A lysine on one helix of the target, a nucleotidyltransferase from Flavobacteriales, sat where the two chains of the starting antibody Fv met. A heavy-chain tryptophan lay against it while the light chain offered it hydrogen bonds. Every structure and binding outcome described here came from computation rather than experiment.

Target sequence: MELDIRYKQRFANYTKALEQLKKALYYFEENAKNEKNDFLEIIGISVIKSFEFSFELAWNLMKDYATYQGITNVAGSRDAIREAFAMGLINEKNQMIWREMIISRNQSSHTYNQSTATDILKKIKEDYLFAFQDFEEKMKPLSQ

Starting antibody: VH: QVQLVQSGAEVKKPGSSVKVSCKASGYNFLGYQIHWVRQAPGQGLEWMGWIFLVLGSTQYNEKFKGRVTITADKSTSTAYMELSSLRSEDTAVYYCARGWSGFDYWGQGTTVTVSS VL: DIQMTQSPSSLSASVGDRVTITCKASQNIRRYLAWYQQKPGKAPKSLISSASTLQSGVPSRFSGSGSGTDFTLTISSLQPEDFATYFCQQSYSTPYTFGQGTKVEIK

Computed backbone of the complex, before any changes:
């Protein structure tokens, strides 16, 4: 069994993180349609946290795969995303989105700024989830 | 179903303030941003700011920062925009609008006339 | 601030005409572009969101296309009720900004 290979184990965790992000976003959108407002505030925060977790797993997955391919000196998310793009793991249409996610992740972690979090929530719905899913599809055959 | 109903027209003197209300119905008031947009006579549309209650957040156009306050009352599903230190160039129709990536529902507009 | 420039500023057309209005953003806004219709004395009405998504209740003769910086609103066969002013608007970054408008008039 190849579950001992670091990037393959990371991919399994990434898939689970994406399932949580999709679920949180689904519940947020469904509850926004109804006038009852139970738990909507908590669900909104959960979407942000699930994005943060998914992003961290994504770039570490890129780093682990790059290491498995013999690429060294991947220091952080910017390097990992650059290498993932060079290896064809990120579609050209998504390259700008992945670079923006670096900024959004840094903003969400340094200070909780409610207006910044609102902008991120919109972009998770419109762009970021799809970028994560496209990357998942690229990694799936490489992870068996 | 989704409806935004604004308060009535206002006539104000320079230097005073105006507070416009926007009552929402037909959806979860917390789940969408409420934006404020104004339109001077014969002019285009100008975004003033938004409020989003799930995260307790607001954001303002820098042009109006310091004069505009956007608030909301969850219990009445009502948003408010207050513009202070009014000038004649603030004469406009003021709209509230709901949305995320576009403003899918708009209030009927509130005419604010500032004259001395 | 992201500037939104519409072309043309006005046009005259007849019922049945195909009408094309363009909107250019001063920087890449991906697909964060909406189109609105406004008639005199009335609030704007949403037509298109996310560059190409037709809003509920909007006739299929309206369509939107584009991404990045160049966007188009098309009315395939102009109807009497379509004589109005049309605005584009970006929601990529604050302050959100509108184009200056395109007035579509009866020829």
């Amino acid at each position: 069994m190849e579950l001992d290979i670091r990037y393959k184990q990371r991919f399994a965790n990434y898939t689970k993180a994406l399932e949580q992000l999709k679920k949180a976003l689904y519940y947020f959108e469904e509850n926004a349609k109804n006038e009852k407002n139970d738990f909507l505030e908590i669900i909104g925060i959960s979407v942000i946290k699930s994005f943060e977790f998914s992003f961290e797993l994504a770039w570490n997955l890129m780093k682990d795969y790059a290491t498995y391919q013999g690429i060294t000196n991947v220091a952080g998310s910017r390097d990992a995303i650059r290498e993932a793009f060079a290896m064809g793991l990120i579609n050209e249409k998504n390259q700008m989105i992945w670079r923006e996610m670096i900024i959004s992740r840094n903003q969400s972690s340094h200070t909780y700024n409610q207006s910044t979090a609102t902008d991120i929530l919109k972009k998770i719905k419109e762009d970021y989830l799809f970028a994560f899913q496209d990357f998942e599809e690229k990694m799936k055959p490489l992870s068996q | 179903q989704v409806q935004l109903v604004q308060s009535g027209a206002e006539v104000k003197k320079p230097g005073s303030s105006v507070k416009v209300s926007c009552k929402a119905s037909g959806y979860n008031f917390l789940g969408y941003q409420i934006h404020w947009v104004r339109q001077a006579p014969g002019q285009g549309l100008e975004w003033m700011g938004w409020i989003f209650l799930v995260l307790g957040s607001t954001q303002y156009n820098e042009k109006f920062k310091g004069r505009v306050t956007i608030t909301a009352d969850k219990s009445t599903s009502t948003a408010y925009m207050e513009l202070s230190s009014l000038r004649s160039e603030d004469t406009a129709v003021y709209y509230c609008a709901r949305g995320w990536s576009g403003f899918d529902y708009w209030g009927q507009g509130t005419t604010v006339t500032v004259s001395s | 601030d992201i500037q939104m420039t519409q072309s043309p500023s006005s046009l005259s057309a007849s019922v049945g005409d195909r009408v094309t209005i363009t909107c250019k953003a001063s920087q890449n806004i991906r697909r964060y572009l909406a189109w609105y219709q406004q008639k005199p004395g009335k609030a704007p009405k949403s037509l298109i969101s996310s560059a190409s998504t037709l809003q509920s209740g909007v006739p299929s003769r309206f369509s939107g296309s584009g991404s990045g910086t160049d966007f188009t609103l098309t009315i395939s066969s102009l109807q009497p009720e379509d004589f109005a002013t049309y605005f584009c608007q970006q929601s990529y970054s604050t302050p959100y900004t509108f184009g200056q408008g395109t007035k579509v008039e009866i020829k």

That lysine was target K122. Numbering runs sequentially along each chain, without a standard antibody scheme.

## Design 1: heavy-chain Y27Q

In predicted binding, heavy-chain Y27Q was a step backward from the starting antibody. This CDR-H1 tyrosine had only grazed target A32, K33, N34 and E35, yet the glutamine variant could not be placed reliably. Such light contacts do not explain the loss, although the ring may have helped shape its own loop.

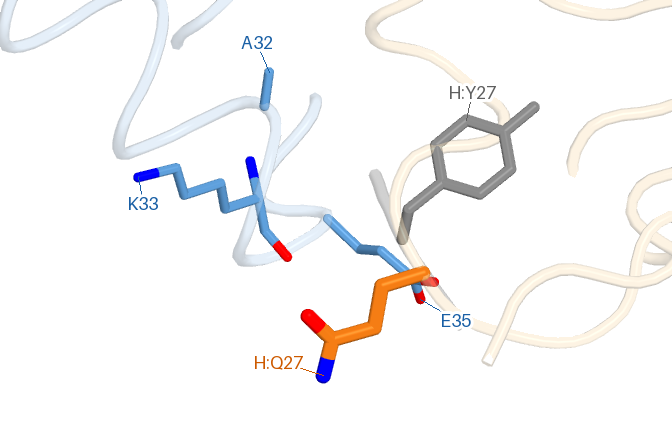
Heavy-chain Y27Q, with the old side chain in gray, the new one in orange and target A32, K33 and E35 in blue. Each close-up shows one of several predicted models, with close polar atoms joined by dashes; only those that persist from model to model count as bonds in the text.

## Design 2: light-chain Y32K

The design carrying light-chain Y32K was predicted to bind far more weakly than the start. From CDR-L1, the tyrosine had rested against target K122, K123, E126 and D127 and hydrogen-bonded to D127. Lysine gave no dependable model. It might have paired with the acids, but it removed a broad ring and brought positive charge near the target's lysines.

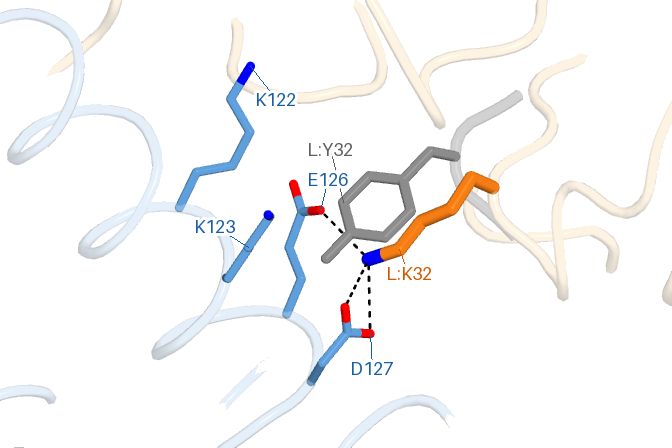
Light-chain Y32K beside target K122, K123, E126 and D127.

## Design 3: heavy-chain N28T

With heavy-chain N28T in place, the antibody was expected to bind much worse. The CDR-H1 asparagine had hydrogen-bonded to the target backbone at N31 and N34 and touched A32 and L40, while its own backbone bonded to A32 and N34. The variant's position was uncertain. Threonine, branched and lacking an amide, probably could not reproduce that network.

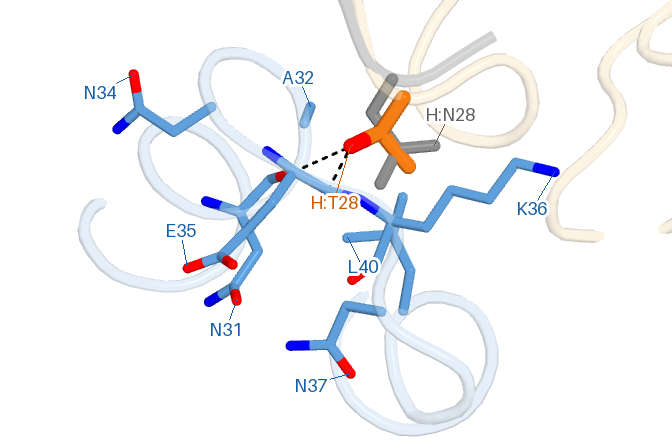
Heavy-chain N28T near target N31, A32, N34, N37 and L40.

## Design 4: light-chain R30Y

The light-chain R30Y variant was modelled as binding far less tightly than the start. Arginine in CDR-L1 had formed salt bridges with target E100 and D127 while lying along M96 and I97. No trustworthy complex emerged with tyrosine, which can cover nonpolar surface but carries no positive charge. Losing the salt bridges was the likely cost.

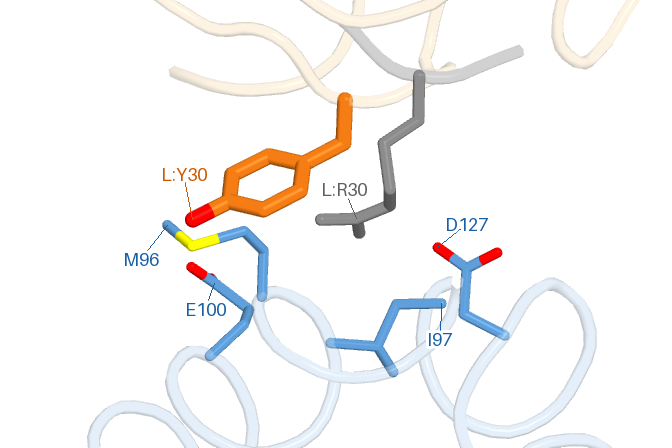
Light-chain R30Y with target M96, I97, E100 and D127.

## Design 5: light-chain Y32Q

The computed affinity of the light-chain Y32Q variant fell sharply. Glutamine could in principle have replaced the tyrosine's hydrogen bond to target D127, but the model settled on no clear arrangement. Since a neutral residue also fared badly, the missing ring against target K122, K123 and E126 seemed a better explanation than charge alone.

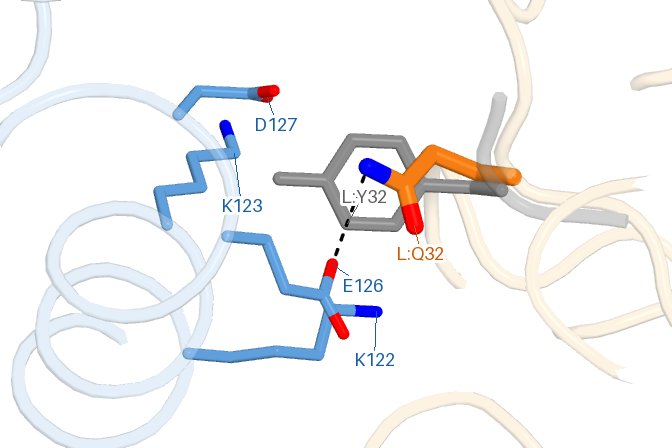
Light-chain Y32Q facing target K122, K123, E126 and D127.

## Design 6: heavy-chain Q33N

For predicted binding, heavy-chain Q33N was a setback relative to the start. The CDR-H1 glutamine had leaned on target T118, and the asparagine variant could not be positioned with confidence. Asparagine holds the same amide one carbon closer to the backbone, but this modest contact does not establish why the change mattered.

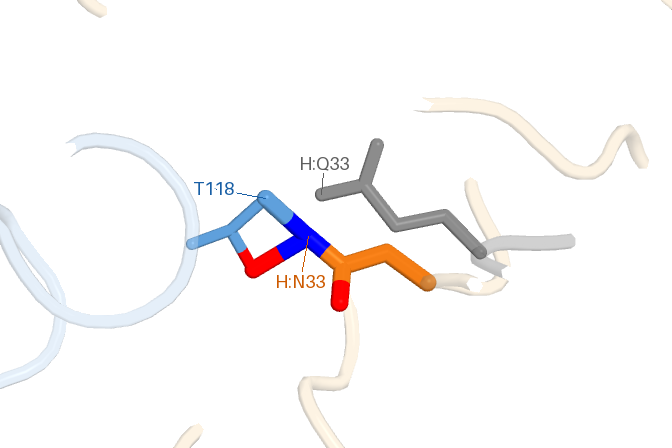
Heavy-chain Q33N next to target T118.

## Design 7: heavy-chain Q33A and W100R, light-chain Y32S

Combining heavy-chain Q33A and W100R with light-chain Y32S gave an antibody predicted to bind far more weakly. The CDR-H3 tryptophan had covered target F28, T118, L121 and K122, the glutamine had met T118, and the tyrosine had bonded to D127. No reliable complex remained. Removing both aromatic side chains and putting arginine on a largely nonpolar patch could each have hurt, but the blame cannot be divided.

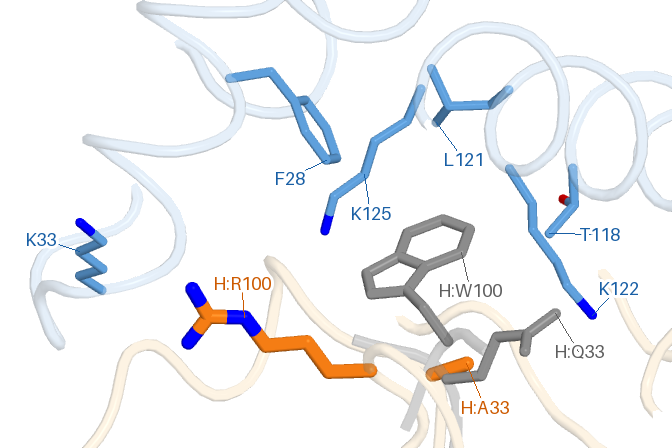
Heavy-chain W100R and Q33A, laid onto the earlier design's pose, near target F28, T118, L121 and K122.

## Design 8: light-chain Y32R

With light-chain Y32R, the antibody was expected to bind the target much worse. Its placement was unresolved, so nothing showed arginine reaching target E126 or D127, which the tyrosine had contacted. Lysine, glutamine and arginine had now each fallen short, suggesting that this charged patch favored a flat ring with a hydroxyl over a flexible polar chain.

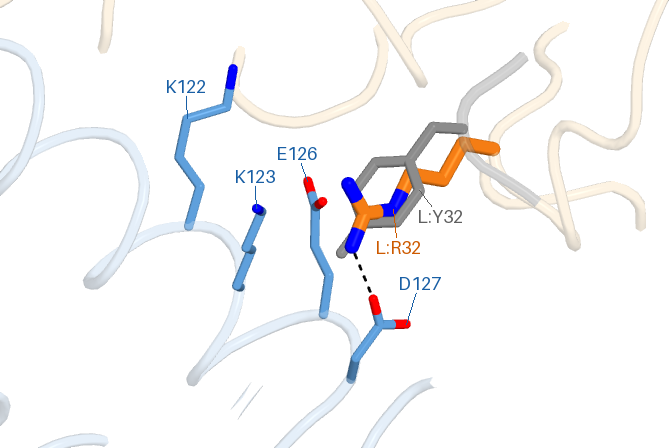
Light-chain Y32R among target K122, K123, E126 and D127.

## Design 9: light-chain N28S

The light-chain N28S variant was predicted to bind about as tightly as the start. The CDR-L1 asparagine had rested on target M96, whereas serine made no lasting contact, and light-chain R30 also lost touch with M96. That methionine therefore seemed to contribute little. The mutation was not kept.

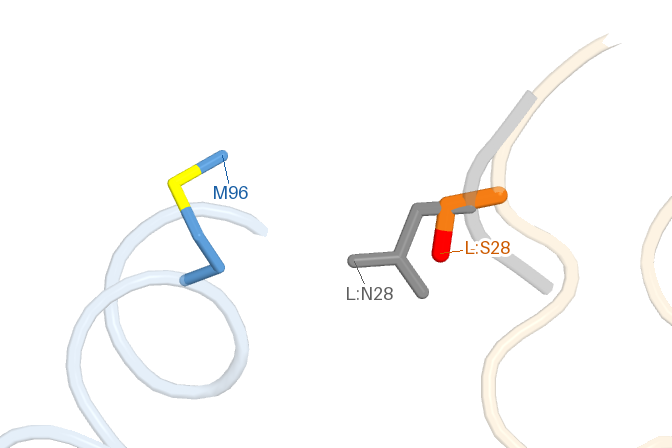
Light-chain N28S beside target M96.

## Design 10: heavy-chain S57T

Modelled affinity was roughly maintained with heavy-chain S57T. The CDR-H2 serine had sat against target Q114 and S115 and hydrogen-bonded to T118, while threonine merely brushed target Y112. Heavy-chain L55 gained contact with Y112, and heavy-chain V54 lost contact with target E41. These shifts may have balanced out, and the start remained the best design so far.

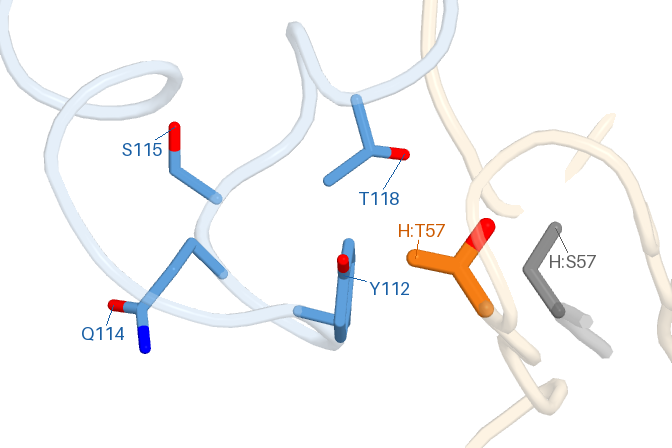
Heavy-chain S57T with target Y112, Q114, S115 and T118.

## Design 11: heavy-chain F52S

In terms of computed binding, heavy-chain F52S was a large step backward. This CDR-H2 phenylalanine had pressed against target T118 and L121, on the patch also used by heavy-chain W100. The serine variant had no well-defined binding position. A small polar side chain presumably left that hydrophobic surface poorly covered.

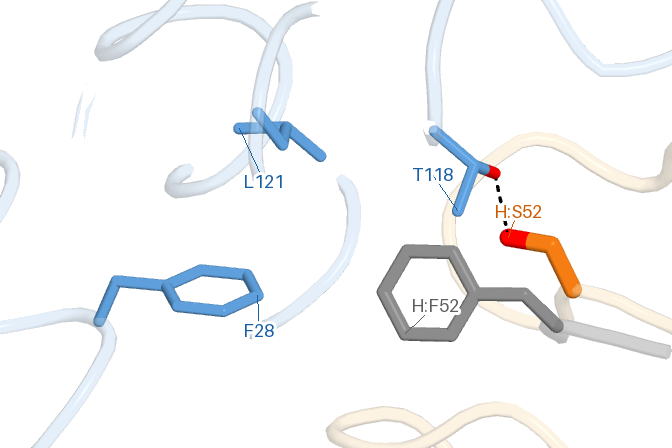
Heavy-chain F52S opposite target F28, T118 and L121.

## Design 12: heavy-chain F52Y

The heavy-chain F52Y design was predicted to bind far more weakly than the start. Tyrosine retained the ring that had met target T118 and L121, yet yielded no convincing complex. Its added hydroxyl may have lacked room or a hydrogen-bonding partner. Even a conservative mutation can be costly in a snug nonpolar site.

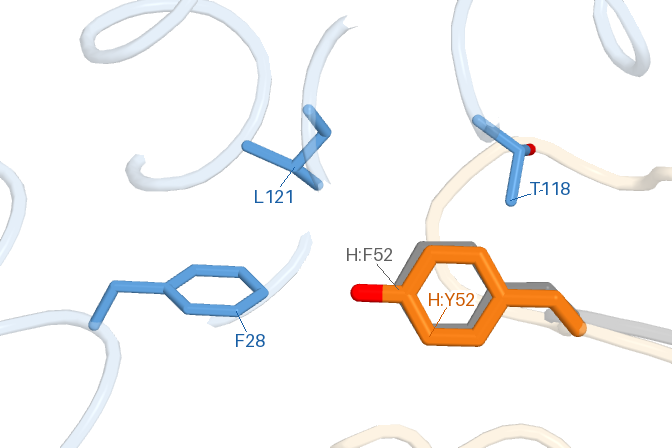
Heavy-chain F52Y near target F28, T118 and L121.

## Design 13: heavy-chain Q59N

With heavy-chain Q59N in place, the antibody was expected to bind better, and it became the best design so far. Glutamine in CDR-H2 had lain against target S115, whereas the shorter asparagine only skimmed S115 and A117. Heavy-chain Q33 lost its contact with target T118, heavy-chain L55 its contact with A117, and heavy-chain S57 its hydrogen bond to T118. These changes, mostly losses, leave the gain unexplained.

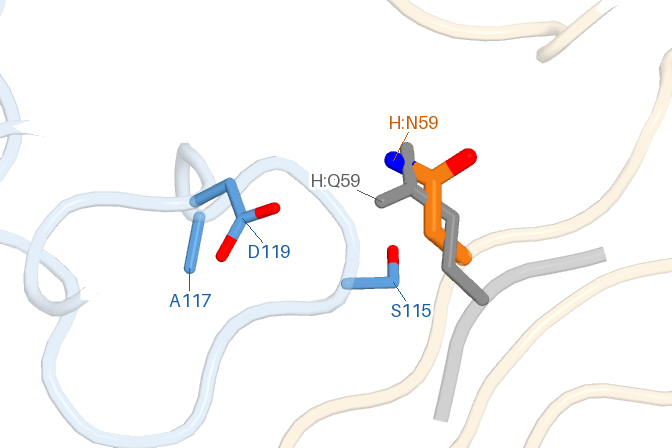
Heavy-chain Q59N beside target S115, A117 and D119.

## Design 14: heavy-chain N59S, light-chain S50D and S91L

The variant with heavy-chain N59S and light-chain S50D and S91L was modelled as binding far less tightly than design 13. Heavy-chain N59 had lightly touched target S115 and A117, light-chain S50 in CDR-L2 had grazed target E126, and the backbone of light-chain S91 in CDR-L3 had hydrogen-bonded to target K122. The new arrangement was uncertain. Aspartate may have repelled E126 and leucine may have crowded K122, but no mutation was tested alone.

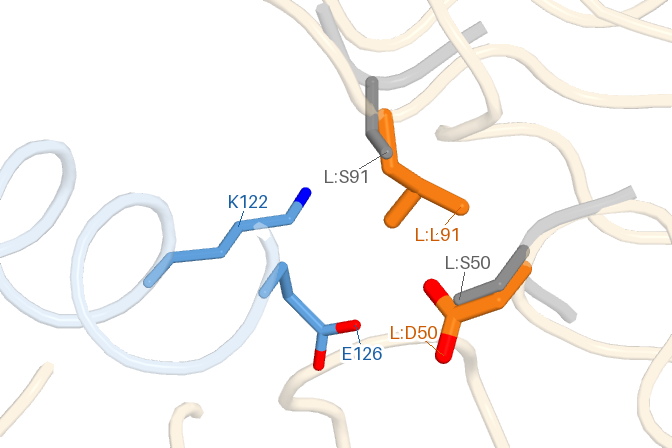
Light-chain S91L and S50D with target K122 and E126.

## Design 15: heavy-chain L55N

Predicted affinity dropped steeply with heavy-chain L55N. In the best design so far, this CDR-H2 leucine had rested on target I48, and the variant could not be placed dependably. Asparagine is similar in size but polar, so burying its amide against isoleucine would probably have cost hydrogen bonds to water with little in return.

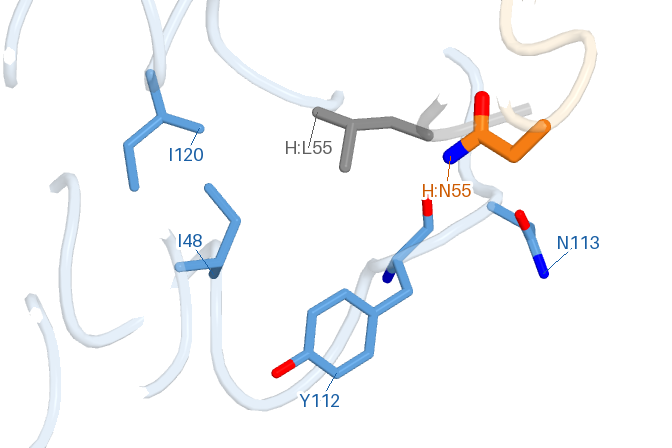
Heavy-chain L55N, laid onto the earlier design's pose, near target I48, Y112, N113 and I120.

## Design 16: heavy-chain L55F

In predicted binding, heavy-chain L55F was an improvement over design 13, and it was carried forward. Where leucine had met target I48, phenylalanine reached G44, I48, A117, T118 and L121, and its backbone hydrogen-bonded to Q114. The larger ring apparently filled a nonpolar hollow between helices, which would also explain the result with asparagine.

Elsewhere, heavy-chain Y32, Q33 and W50 gained contact with target A32, T118 and S115, respectively. Heavy-chain W100 lost touch with target F28, while target K123 lost its contact with light-chain Y32 and its hydrogen bond to the light-chain Y92 backbone.

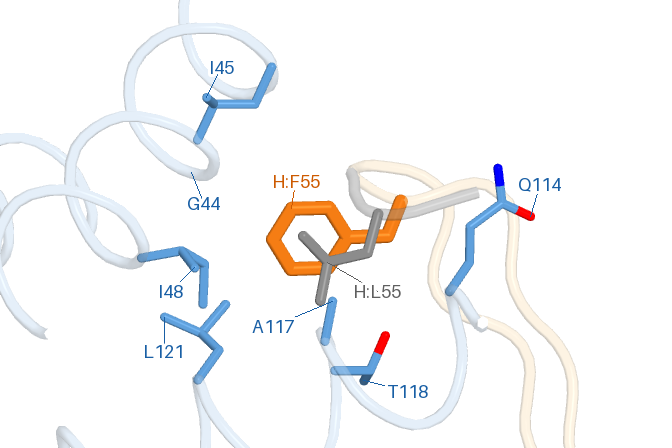
Heavy-chain L55F among target G44, I48, Q114, A117, T118 and L121.

## Design 17: heavy-chain Q33P, N59Q and S101T

The design combining heavy-chain Q33P, N59Q and S101T was predicted to bind more strongly than design 16, and all three mutations were kept. In CDR-H3, serine had touched and hydrogen-bonded to target E126; threonine gave up that bond but lay against both K122 and E126. Proline only brushed target T118, where glutamine had rested. The restored heavy-chain Q59 leaned on target S115 in place of asparagine's hydrogen bond.

Heavy-chain N28 gained a hydrogen bond to the target N31 backbone, and heavy-chain L30 and W100 picked up target L40 and F28, respectively. Heavy-chain Y32, W50 and V54 lost their respective contacts with target A32, S115 and F28. Threonine's extra methyl or proline's rigidity may have helped, but neither was isolated.

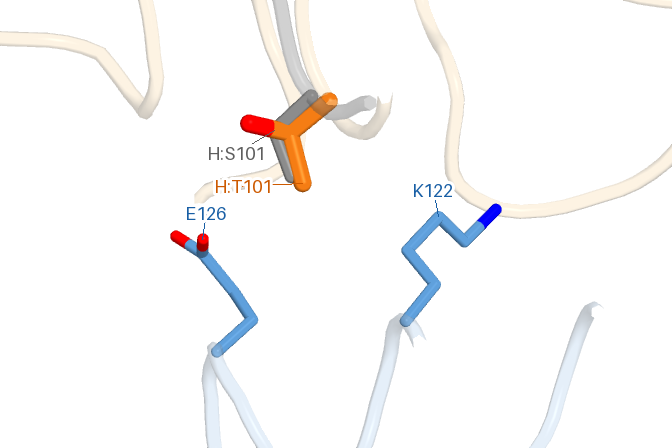
Heavy-chain S101T beside target K122 and E126.

## What the predictions favored

Design 17 was the best overall, with a confidently modelled interface and far better predicted binding than the start. It differed by heavy-chain Q33P, L55F and S101T, since position 59 had returned to glutamine.

Final antibody: VH: QVQLVQSGAEVKKPGSSVKVSCKASGYNFLGYPIHWVRQAPGQGLEWMGWIFLVFGSTQYNEKFKGRVTITADKSTSTAYMELSSLRSEDTAVYYCARGWTGFDYWGQGTTVTVSS VL: DIQMTQSPSSLSASVGDRVTITCKASQNIRRYLAWYQQKPGKAPKSLISSASTLQSGVPSRFSGSGSGTDFTLTISSLQPEDFATYFCQQSYSTPYTFGQGTKVEIK

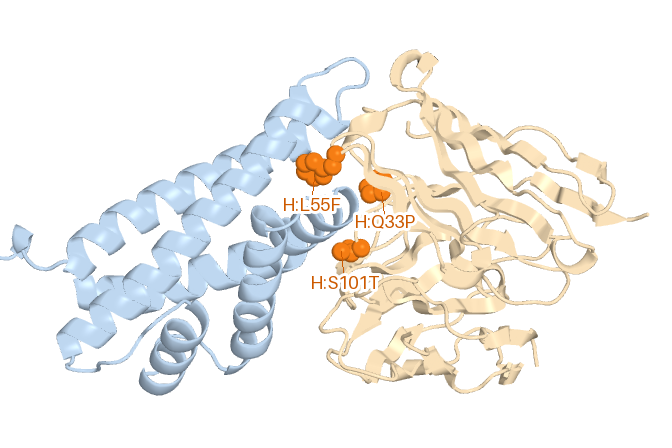
The whole final complex, with the target in pale blue, the antibody in pale orange and side chains that differ from the start as orange spheres.

The predictions favored aromatic cover for the target's nonpolar surface. Heavy-chain F52 and W100 lay over target F28, T118 and L121, and heavy-chain F55 extended that cover toward G44 and I48. Phenylalanine was the best residue tried at both 52 and 55, whereas W100 was changed only in combination.

Around that core, they favored closely matched polar partners: heavy-chain N28 offering an amide to the target backbone near N31 and N34, light-chain R30 bringing positive charge to target E100 and D127, and light-chain Y32 laying its ring along K122, K123 and E126 while bonding to D127. Heavy-chain P33 and T101 were supported only as a set with Q59. Light-chain position 28 and heavy-chain position 57 each tolerated a small polar substitute.

The predictions argued against adding polarity at heavy-chain 52 or 55, exchanging the tyrosine at light-chain 32 or heavy-chain 27 for a flexible polar chain, and shortening heavy-chain Q33 to asparagine. They also strongly disfavored giving up the amide of heavy-chain N28 or the charge of light-chain R30.